The surface this nanobody covers is mostly helical, with some strand and loop residues alongside, and it mixes charged side chains with hydrophobic ones. It belongs to a bacterial RelE/ParE family toxin from a type II toxin-antitoxin system.

Target sequence: MRILDAMYELRFDKNAENVYKKVEVNLVRRLNRCFEHLRENLYSHPNLKRLSGTLSGLYRCRVGDWRVIYEVVESEQVVNILQIVHRGSAYR

Starting binder: QVQLVESGGGLVQPGGSLRLSCVASGFTVSDYAINWFRQAPGKEREFVAGVGGSSGRTYYADSVKGRFTVSRDDAKNTVYLQMNSLKPEDTGVYYCKRFGYIPSDTLWGQGTQVTVSS

Here is the predicted structure of the unmutated complex.
């Protein structure tokens, strides 16, 4: 099926899902634009950044003052959304 | 309250055309990917075509490429499926679906019947 060949599946860690459910609607809209881009054009997102150090192998998408931390499982064409965190959070 | 309502189904001869509509209420249709699925009797629901939210990109199952066109009218908050060169195997109930990034955000319409028979 063409849609499956052209897109990645997004899976949410439980904590990321809980944050997503709680944030205000304007942030949800901005997050959805990021997620859509990840599904359709994974490596060409302008706000995408590879992480290093203890977070090596992970990526970050910036959405205003929030960060989406994710990993890519290429063999399954899956993006695991690991965290949705505010810039000032304890996970620095 | 959020909902999707399909319309435009009917009985048509092979080779004919139909245009389905999927009207969204309670949310902005361009904020989400909207997909068309169909279900024939005794079969599983299968993907037909879809349109991305902000991207506006369109996608098609191989079985309908070149015959079906999905489009979106943001002013009417509506997604359309133009079905041309219809075949008996296109018969089924057609549903529109709002893609949910989490399960609770997924939304299905009630469906509209399409019957292609001579």
């Amino acid at each position: 099926m063409r849609i499956l060949d052209a897109m990645y599946e997004l899976r949410f860690d439980k904590n990321a899902e809980n944050v997503y459910k709680k944030v205000e609607v304007n942030l949800v809209r901005r997050l959805n634009r990021c997620f859509e881009h990840l599904r359709e054009n994974l490596y060409s997102h302008p706000n995408l950044k590879r992480l290093s150090g203890t977070l090596s192998g992970l990526y970050r998408c910036r959405v205003g003052d929030w960060r989406v931390i994710y990993e890519v499982v290429e063999s399954e064409q899956v993006v695991n959304i690991l965290q949705i965190v505010h810039r000032g959070s304890a996970y620095r | 309250q959020v909902q999707l309502v399909e319309s435009g189904g009917g009985l048509v001869q092979p080779g004919g055309s139909l245009r389905l509509s999927c009207v969204a209420s309670g949310f902005t249709v361009s904020d989400y990917a909207i997909n068309w699925f169909r279900q024939a009797p005794g079969k599983e629901r299968e993907f037909v075509a879809g349109v991305g939210g902000s991207s506006g990109r369109t996608y098609y199952a191989d079985s309908v490429k070149g015959r079906f066109t999905v489009s979106r009218d943001d002013a009417k908050n509506t997604v359309y499926l133009q079905m041309n060169s219809l075949k008996p195997e296109d018969t089924g109930v057609y549903y529109c679906k709002r893609f949910g990034y989490i399960p609770s955000d997924t939304l299905w319409g009630q469906g509209t019947q399409v019957t292609v028979s001579s």

All structures and effects described here are computed rather than measured. Numbering is sequential along each chain. Every replacement is made in the binder and judged against the working design, the best one so far.

## Trial 1

Ile102 in CDR3 rests against target Phe12, Glu17, Tyr20 and Lys21. Does Ile102→Asp make the binder less effective?

Result: Yes, far less effective by prediction, and no reliable complex emerges. A carboxylate probably suits neither the aromatic rings nor the nearby glutamate.

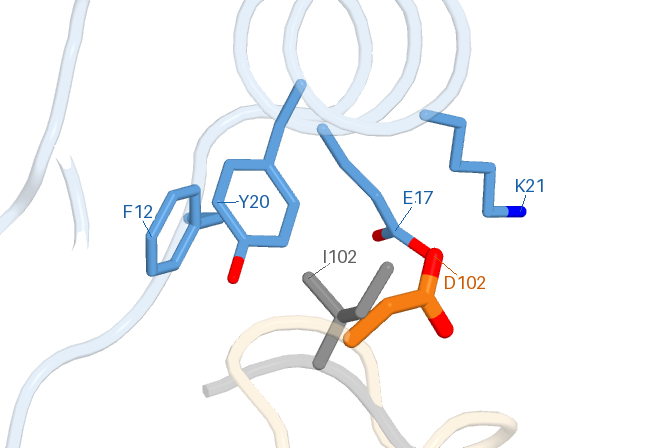
Ile102→Asp is overlaid on the earlier pose, with the old side chain gray, the new one orange, and target Phe12, Glu17, Tyr20 and Lys21 blue. Here and below, any dashes link polar atoms that lie close in one sampled model; a bond that most other predictions lack is treated as absent in the text.

## Trial 2

Ser55 in CDR2 hydrogen-bonds to target Glu40 and, through its backbone, to target Glu36. Should Ser55→Asn be avoided?

Result: Yes, predicted binding drops. Both bonds persist and binder Arg57 gains a salt bridge to target Glu40, so the contacts do not explain the loss.

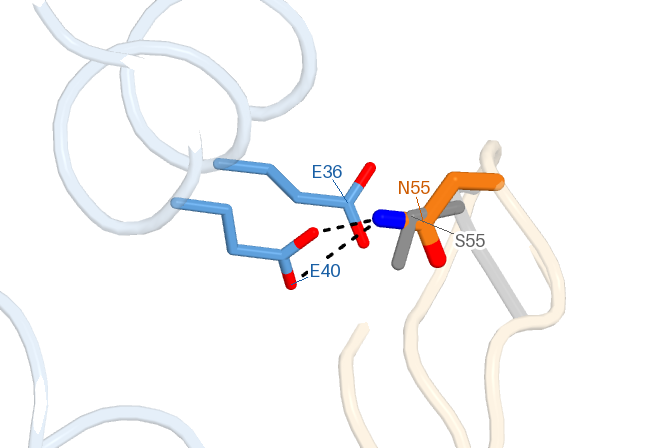
Ser55→Asn is shown with target Glu36 and Glu40.

## Trial 3

Gly52 in CDR2 only grazes target Glu36 and Glu40. Is there any binding penalty from Gly52→Leu?

Result: Yes, a penalty is predicted, and the binder's placement becomes uncertain. There may be no room for leucine here.

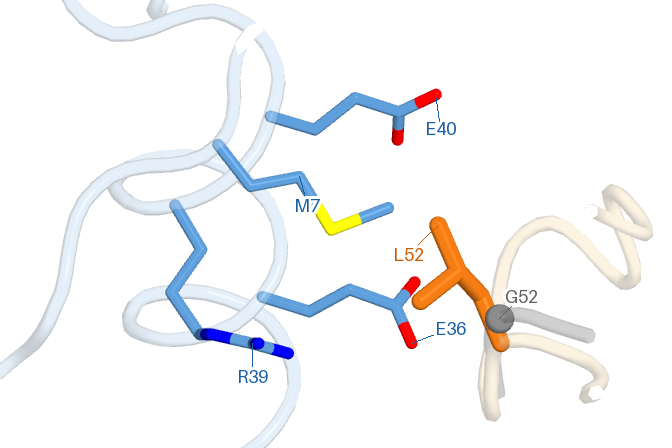
Gly52→Leu is shown with target Met7, Glu36, Arg39 and Glu40.

## Trial 4

The backbone of Gly53 in CDR2 hydrogen-bonds to target Glu36. What is Gly53→Asp likely to do to binding?

Result: It is expected to diminish it greatly, and no dependable pose is found. Repulsion between the two carboxylates is a plausible cause.

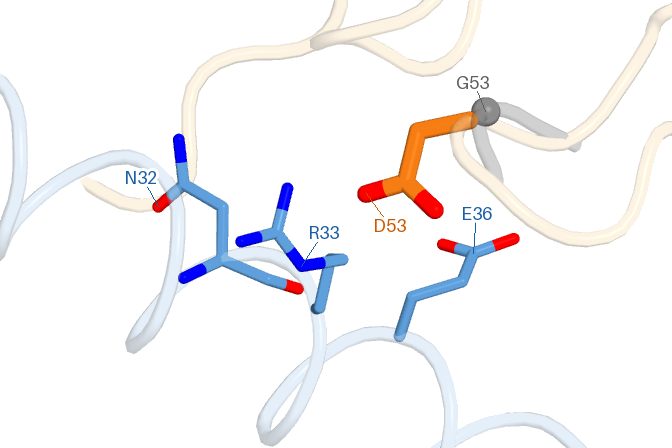
Gly53→Asp is shown with target Asn32, Arg33 and Glu36.

## Trial 5

Ser54 in CDR2 touches target Arg33 and bonds to target Glu36 through backbone and side chain. Asp105 in CDR3 hydrogen-bonds to target Tyr20. Where does Ser54→Asn + Asp105→His stand against the working design?

Result: About level in predicted binding, so it is not adopted. Asn54 loses only the side-chain bond, and His105 now leans on target Tyr20. Neither lost hydrogen bond seems essential.

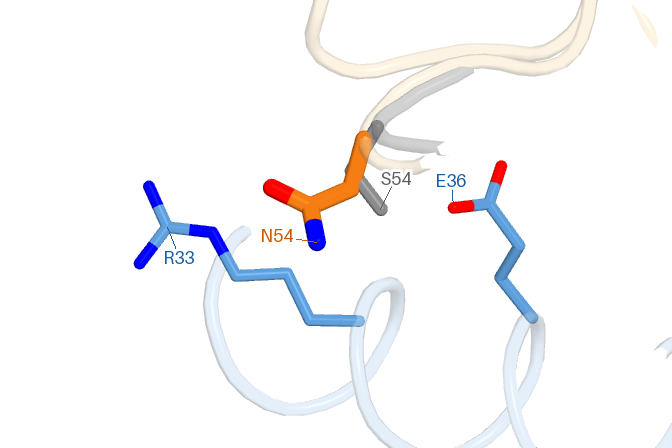
Ser54→Asn is shown with target Arg33 and Glu36.

## Trial 6

Binder Ser54 still meets target Arg33 and Glu36, and binder Asp105 meets target Tyr20. After Ser54→Tyr + Asp105→Ile, how well does the nanobody bind?

Result: Much less well, according to the prediction, with no trustworthy pose. Tyrosine may crowd the helix, but either replacement could be responsible.

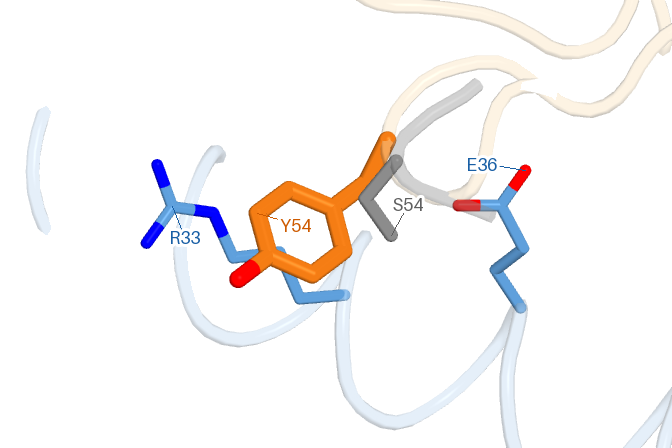
Ser54→Tyr is shown with target Arg33 and Glu36.

## Trial 7

Binder Gly53 and Ser54 both hydrogen-bond to target Glu36. Does Gly53→His + Ser54→Asn make the binder less effective?

Result: Yes, modelled binding falls sharply and the pose is unresolved. Asn54 was tolerated in trial 5, which casts suspicion on the bulky histidine without isolating it.

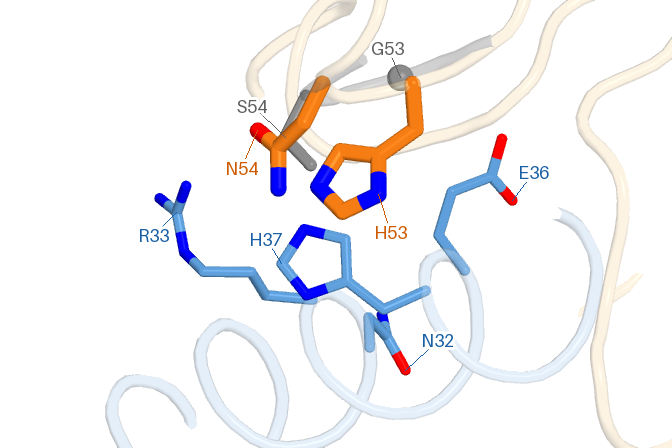
Gly53→His + Ser54→Asn is shown with target Asn32, Arg33, Glu36 and His37.

## Trial 8

Tyr32 in CDR1 brushes target Asn32, while binder Gly53 bonds to target Glu36. Should Tyr32→Arg + Gly53→Ser be avoided?

Result: Yes, predicted binding drops steeply, and the binder cannot be placed reliably. The two effects cannot be separated here.

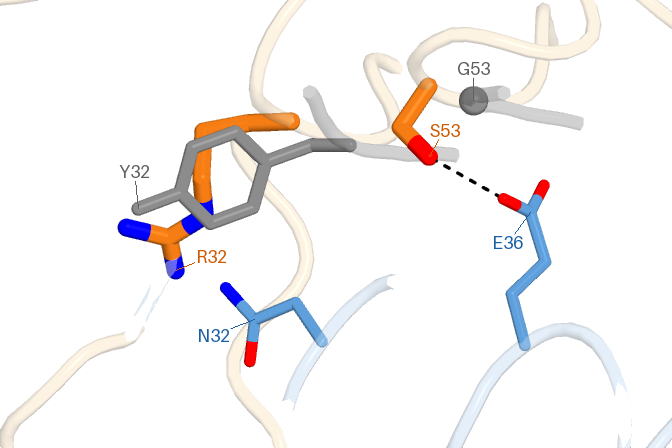
Tyr32→Arg + Gly53→Ser is shown with target Asn32 and Glu36.

## Trial 9

Asn35 in CDR1 makes no consistent contact with the target. Is there any binding penalty from Asn35→Tyr?

Result: None; it brings a predicted bonus and enters the working design. Tyr35 hydrogen-bonds to target Arg39, probably because its longer side chain spans a gap that asparagine cannot.

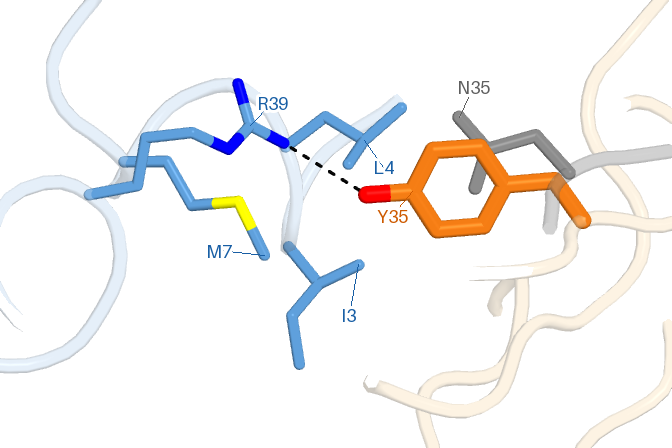
Asn35→Tyr is shown with target Ile3, Leu4, Met7 and Arg39.

## Trial 10

Tyr59 in CDR2 lies against target Ile3, Met7 and Glu40, hydrogen-bonding to the last. What is Tyr59→Met likely to do to binding?

Result: It is predicted to diminish it. Only the contact with target Met7 survives, suggesting that this spot needs both the broad ring and its hydroxyl.

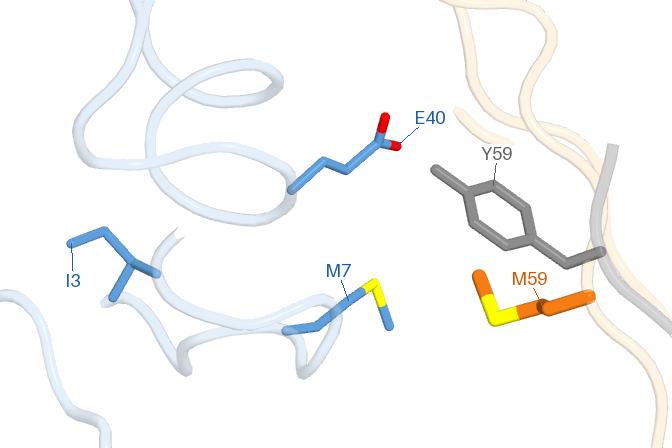
Tyr59→Met is shown with target Ile3, Met7 and Glu40.

## Trial 11

Phe99 in CDR3 presses against target Arg39. Where does Phe99→Asn stand against the working design?

Result: Far behind in predicted binding, without a credible pose. A small neutral amide probably cannot replace the attraction between an aromatic ring and arginine's positive charge.

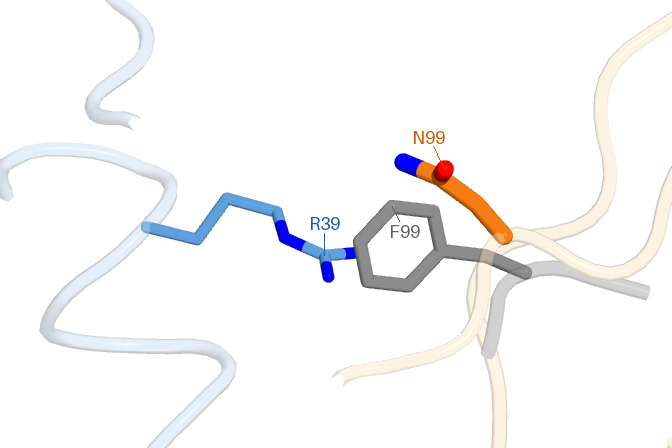
Phe99→Asn is shown with target Arg39.

## Trial 12

The ring of binder Phe99 remains beside target Arg39. After Phe99→Leu, how well does the nanobody bind?

Result: Much less well, as modelled. Leu99 still touches target Arg39, but hydrogen bonds from binder Tyr35 to that arginine and from binder Arg57 to target Asn41 disappear. New contacts, including a backbone bond from binder Gly100 to target Arg39, do not compensate. Hydrophobicity alone seems insufficient here.

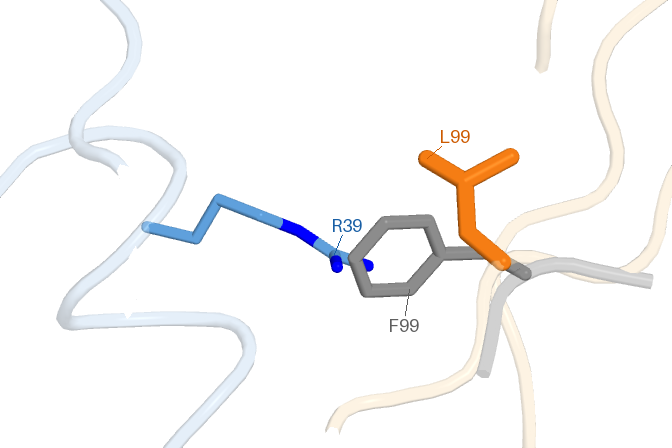
Phe99→Leu is shown with target Arg39.

## Trial 13

Ala33 in CDR1 scarcely reaches target Glu36. Does Ala33→Pro make the binder less effective?

Result: No, it is predicted to be more effective, and Pro33 is carried forward. Its own contact stays marginal, while binder Tyr101 trades a bond to the backbone of target Glu36 for packing against that residue. These contacts explain little; proline may stiffen the loop in a useful shape.

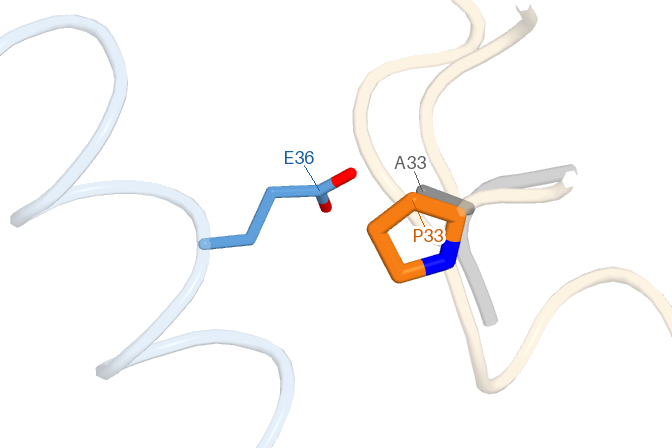
Ala33→Pro is shown with target Glu36.

## Trial 14

Binder Tyr32 skims target Tyr20, Val28 and Asn32. Binder Tyr35 now touches target Leu4 and bonds to target Arg39. Should Tyr32→Phe + Tyr35→Ser be avoided?

Result: Yes, computed binding drops greatly. Phe32 remains peripheral, and Ser35 has no lasting contact. Losing Tyr35 probably matters, given trial 9, though Phe32 may contribute.

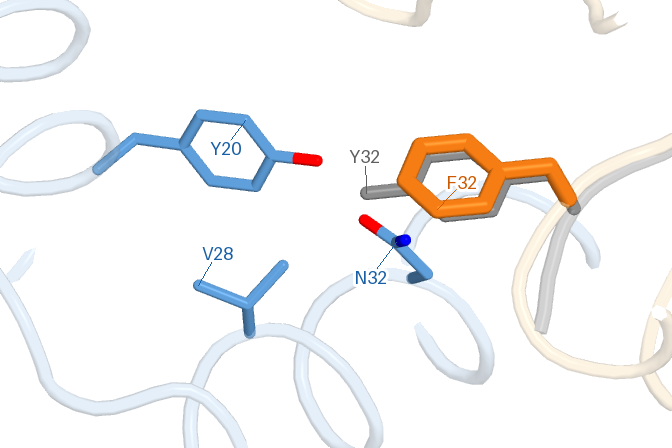
Tyr32→Phe is shown with target Tyr20, Val28 and Asn32.

## Trial 15

Tyr101 in CDR3 nestles among target Leu10, Phe12, Asn32, Phe35, Glu36 and Arg39. Is there any binding penalty from Tyr101→Asn?

Result: Yes, a large predicted penalty, with no reliable pose. Asparagine is probably too small and polar to fill this partly hydrophobic pocket.

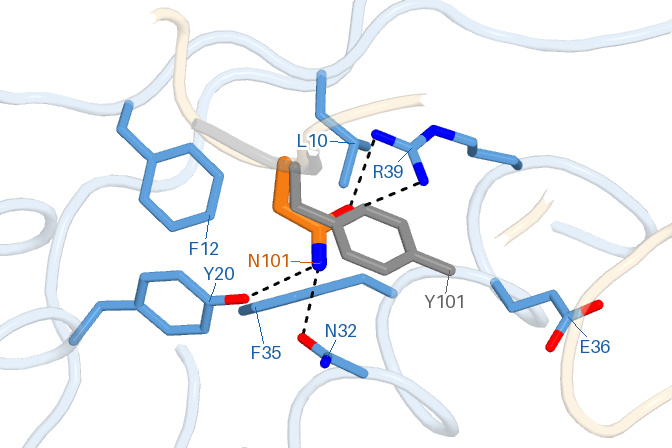
Tyr101→Asn is shown with target Leu10, Phe12, Tyr20, Asn32, Phe35, Glu36 and Arg39.

## Trial 16

Binder Ser55 hydrogen-bonds to target Glu36 and Glu40. What is Ser55→Gln likely to do to binding?

Result: Little change is predicted, and serine stays. Gln55 loses steady contact, and binder Ser54 loses its bonds to target Glu36 while binder Tyr101 gains one. The serine bonds appear dispensable or replaceable.

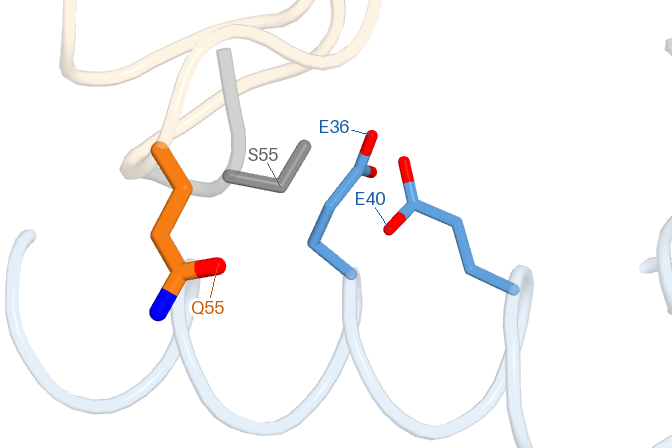
Ser55→Gln is shown with target Glu36 and Glu40.

## Trial 17

Binder Phe99 still lies on target Arg39. Where does Phe99→Asp stand against the working design?

Result: About level in computed binding, so phenylalanine stays. Asp99 forms a salt bridge with the arginine, and binder Tyr35 gains contact with target Ile3. Charge pairing may substitute for the ring in a way that asparagine and leucine cannot.

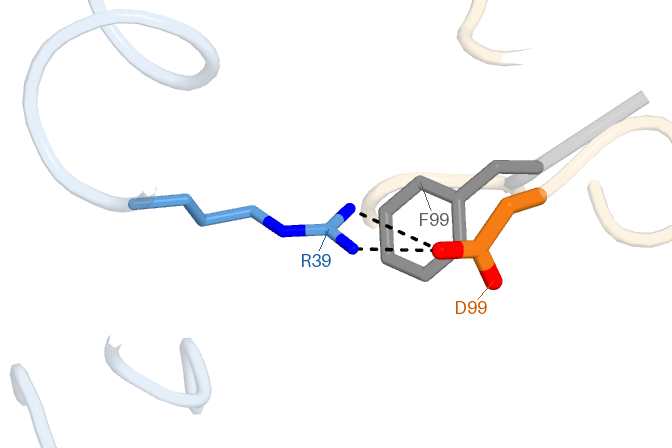
Phe99→Asp is shown with target Arg39.

## Trial 18

Binder Gly53 bonds through its backbone to target Glu36, and binder Phe99 contacts target Arg39. After Gly53→Asn + Phe99→Tyr, how well does the nanobody bind?

Result: Better than before, by prediction, and both replacements are kept. Asn53 hydrogen-bonds to the backbone of target Asn32 and rests on target Glu36. Tyr99 adds a hydrogen bond to its packing against target Arg39, and binder Ser54 switches its bonding from target Glu36 to Arg33. Either replacement could supply the gain, but position 53 evidently need not be glycine.

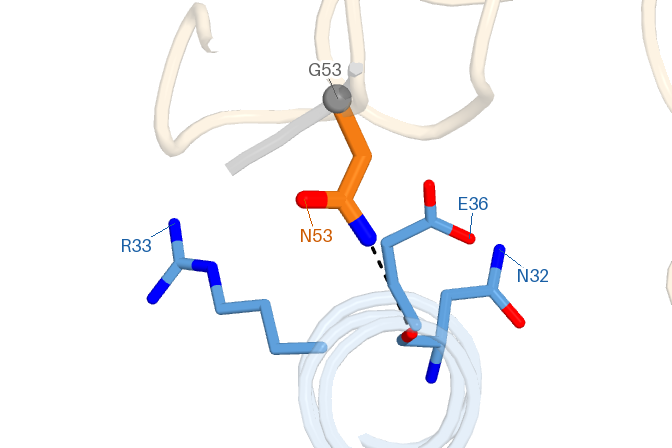
Gly53→Asn is shown with target Asn32, Arg33 and Glu36.

## Trial 19

Binder Tyr32 makes only glancing contact with target Tyr20, Val28 and Asn32. Does Tyr32→Arg make the binder less effective?

Result: Yes, far less effective by prediction. Arg32 grazes the same residues, so the contacts offer no explanation; the ring may support the binder's own loops. This replacement could also account for trial 8, leaving Gly53→Ser unjudged.

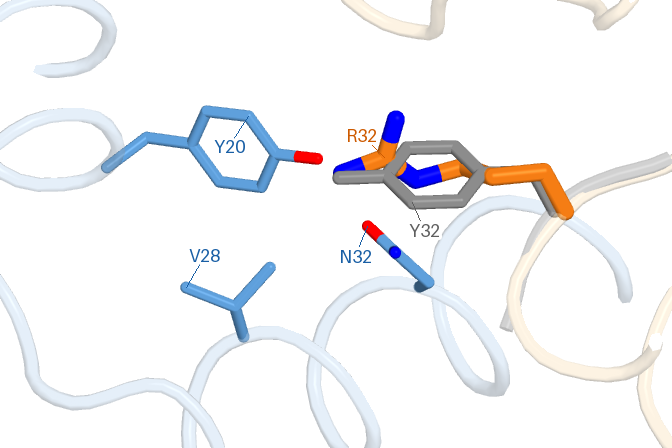
Tyr32→Arg is shown with target Tyr20, Val28 and Asn32.

## What this target wants

The best design comes from trial 18 and carries Ala33→Pro + Asn35→Tyr + Gly53→Asn + Phe99→Tyr. Its predicted binding is far better than that of the starting binder, and its interface is modelled with confidence.

Final binder: QVQLVESGGGLVQPGGSLRLSCVASGFTVSDYPIYWFRQAPGKEREFVAGVGNSSGRTYYADSVKGRFTVSRDDAKNTVYLQMNSLKPEDTGVYYCKRYGYIPSDTLWGQGTQVTVSS

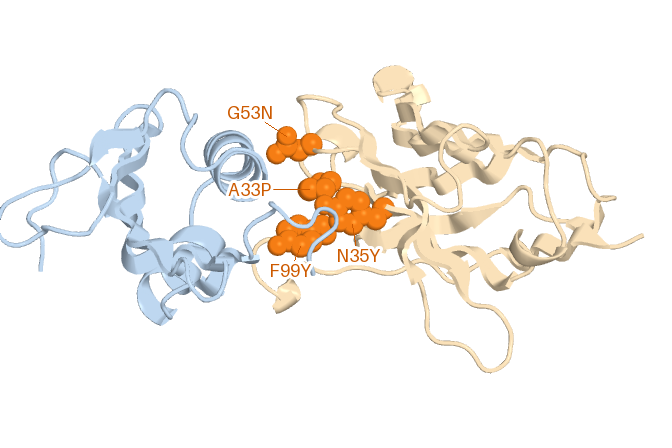
The final complex shows the target in pale blue and the binder in pale orange, with side chains that differ from the start as orange spheres.

The predictions favor a binder anchored by CDR3, with a large aromatic at 101 beside target Phe12 and Phe35, and a hydrophobic residue at 102 against target Phe12 and Tyr20. They also favor tyrosines at binder positions 35 and 59, which cover the target's hydrophobic N-terminal stretch while hydrogen-bonding to its Arg39 and Glu40. Binder position 99 does best with an aromatic partner for that arginine, although aspartate matches phenylalanine.

Elsewhere in the binder, the predictions favor Tyr32, Pro33 and Gly52, with Asn53 supported only alongside Tyr99. Positions 54, 55 and 105 tolerate some polar alternatives. The choices to avoid, on these predictions, are aspartate at 53 or 102, arginine at 32, leucine at 52 or 99, methionine at 59, and asparagine at 55, 99 or 101.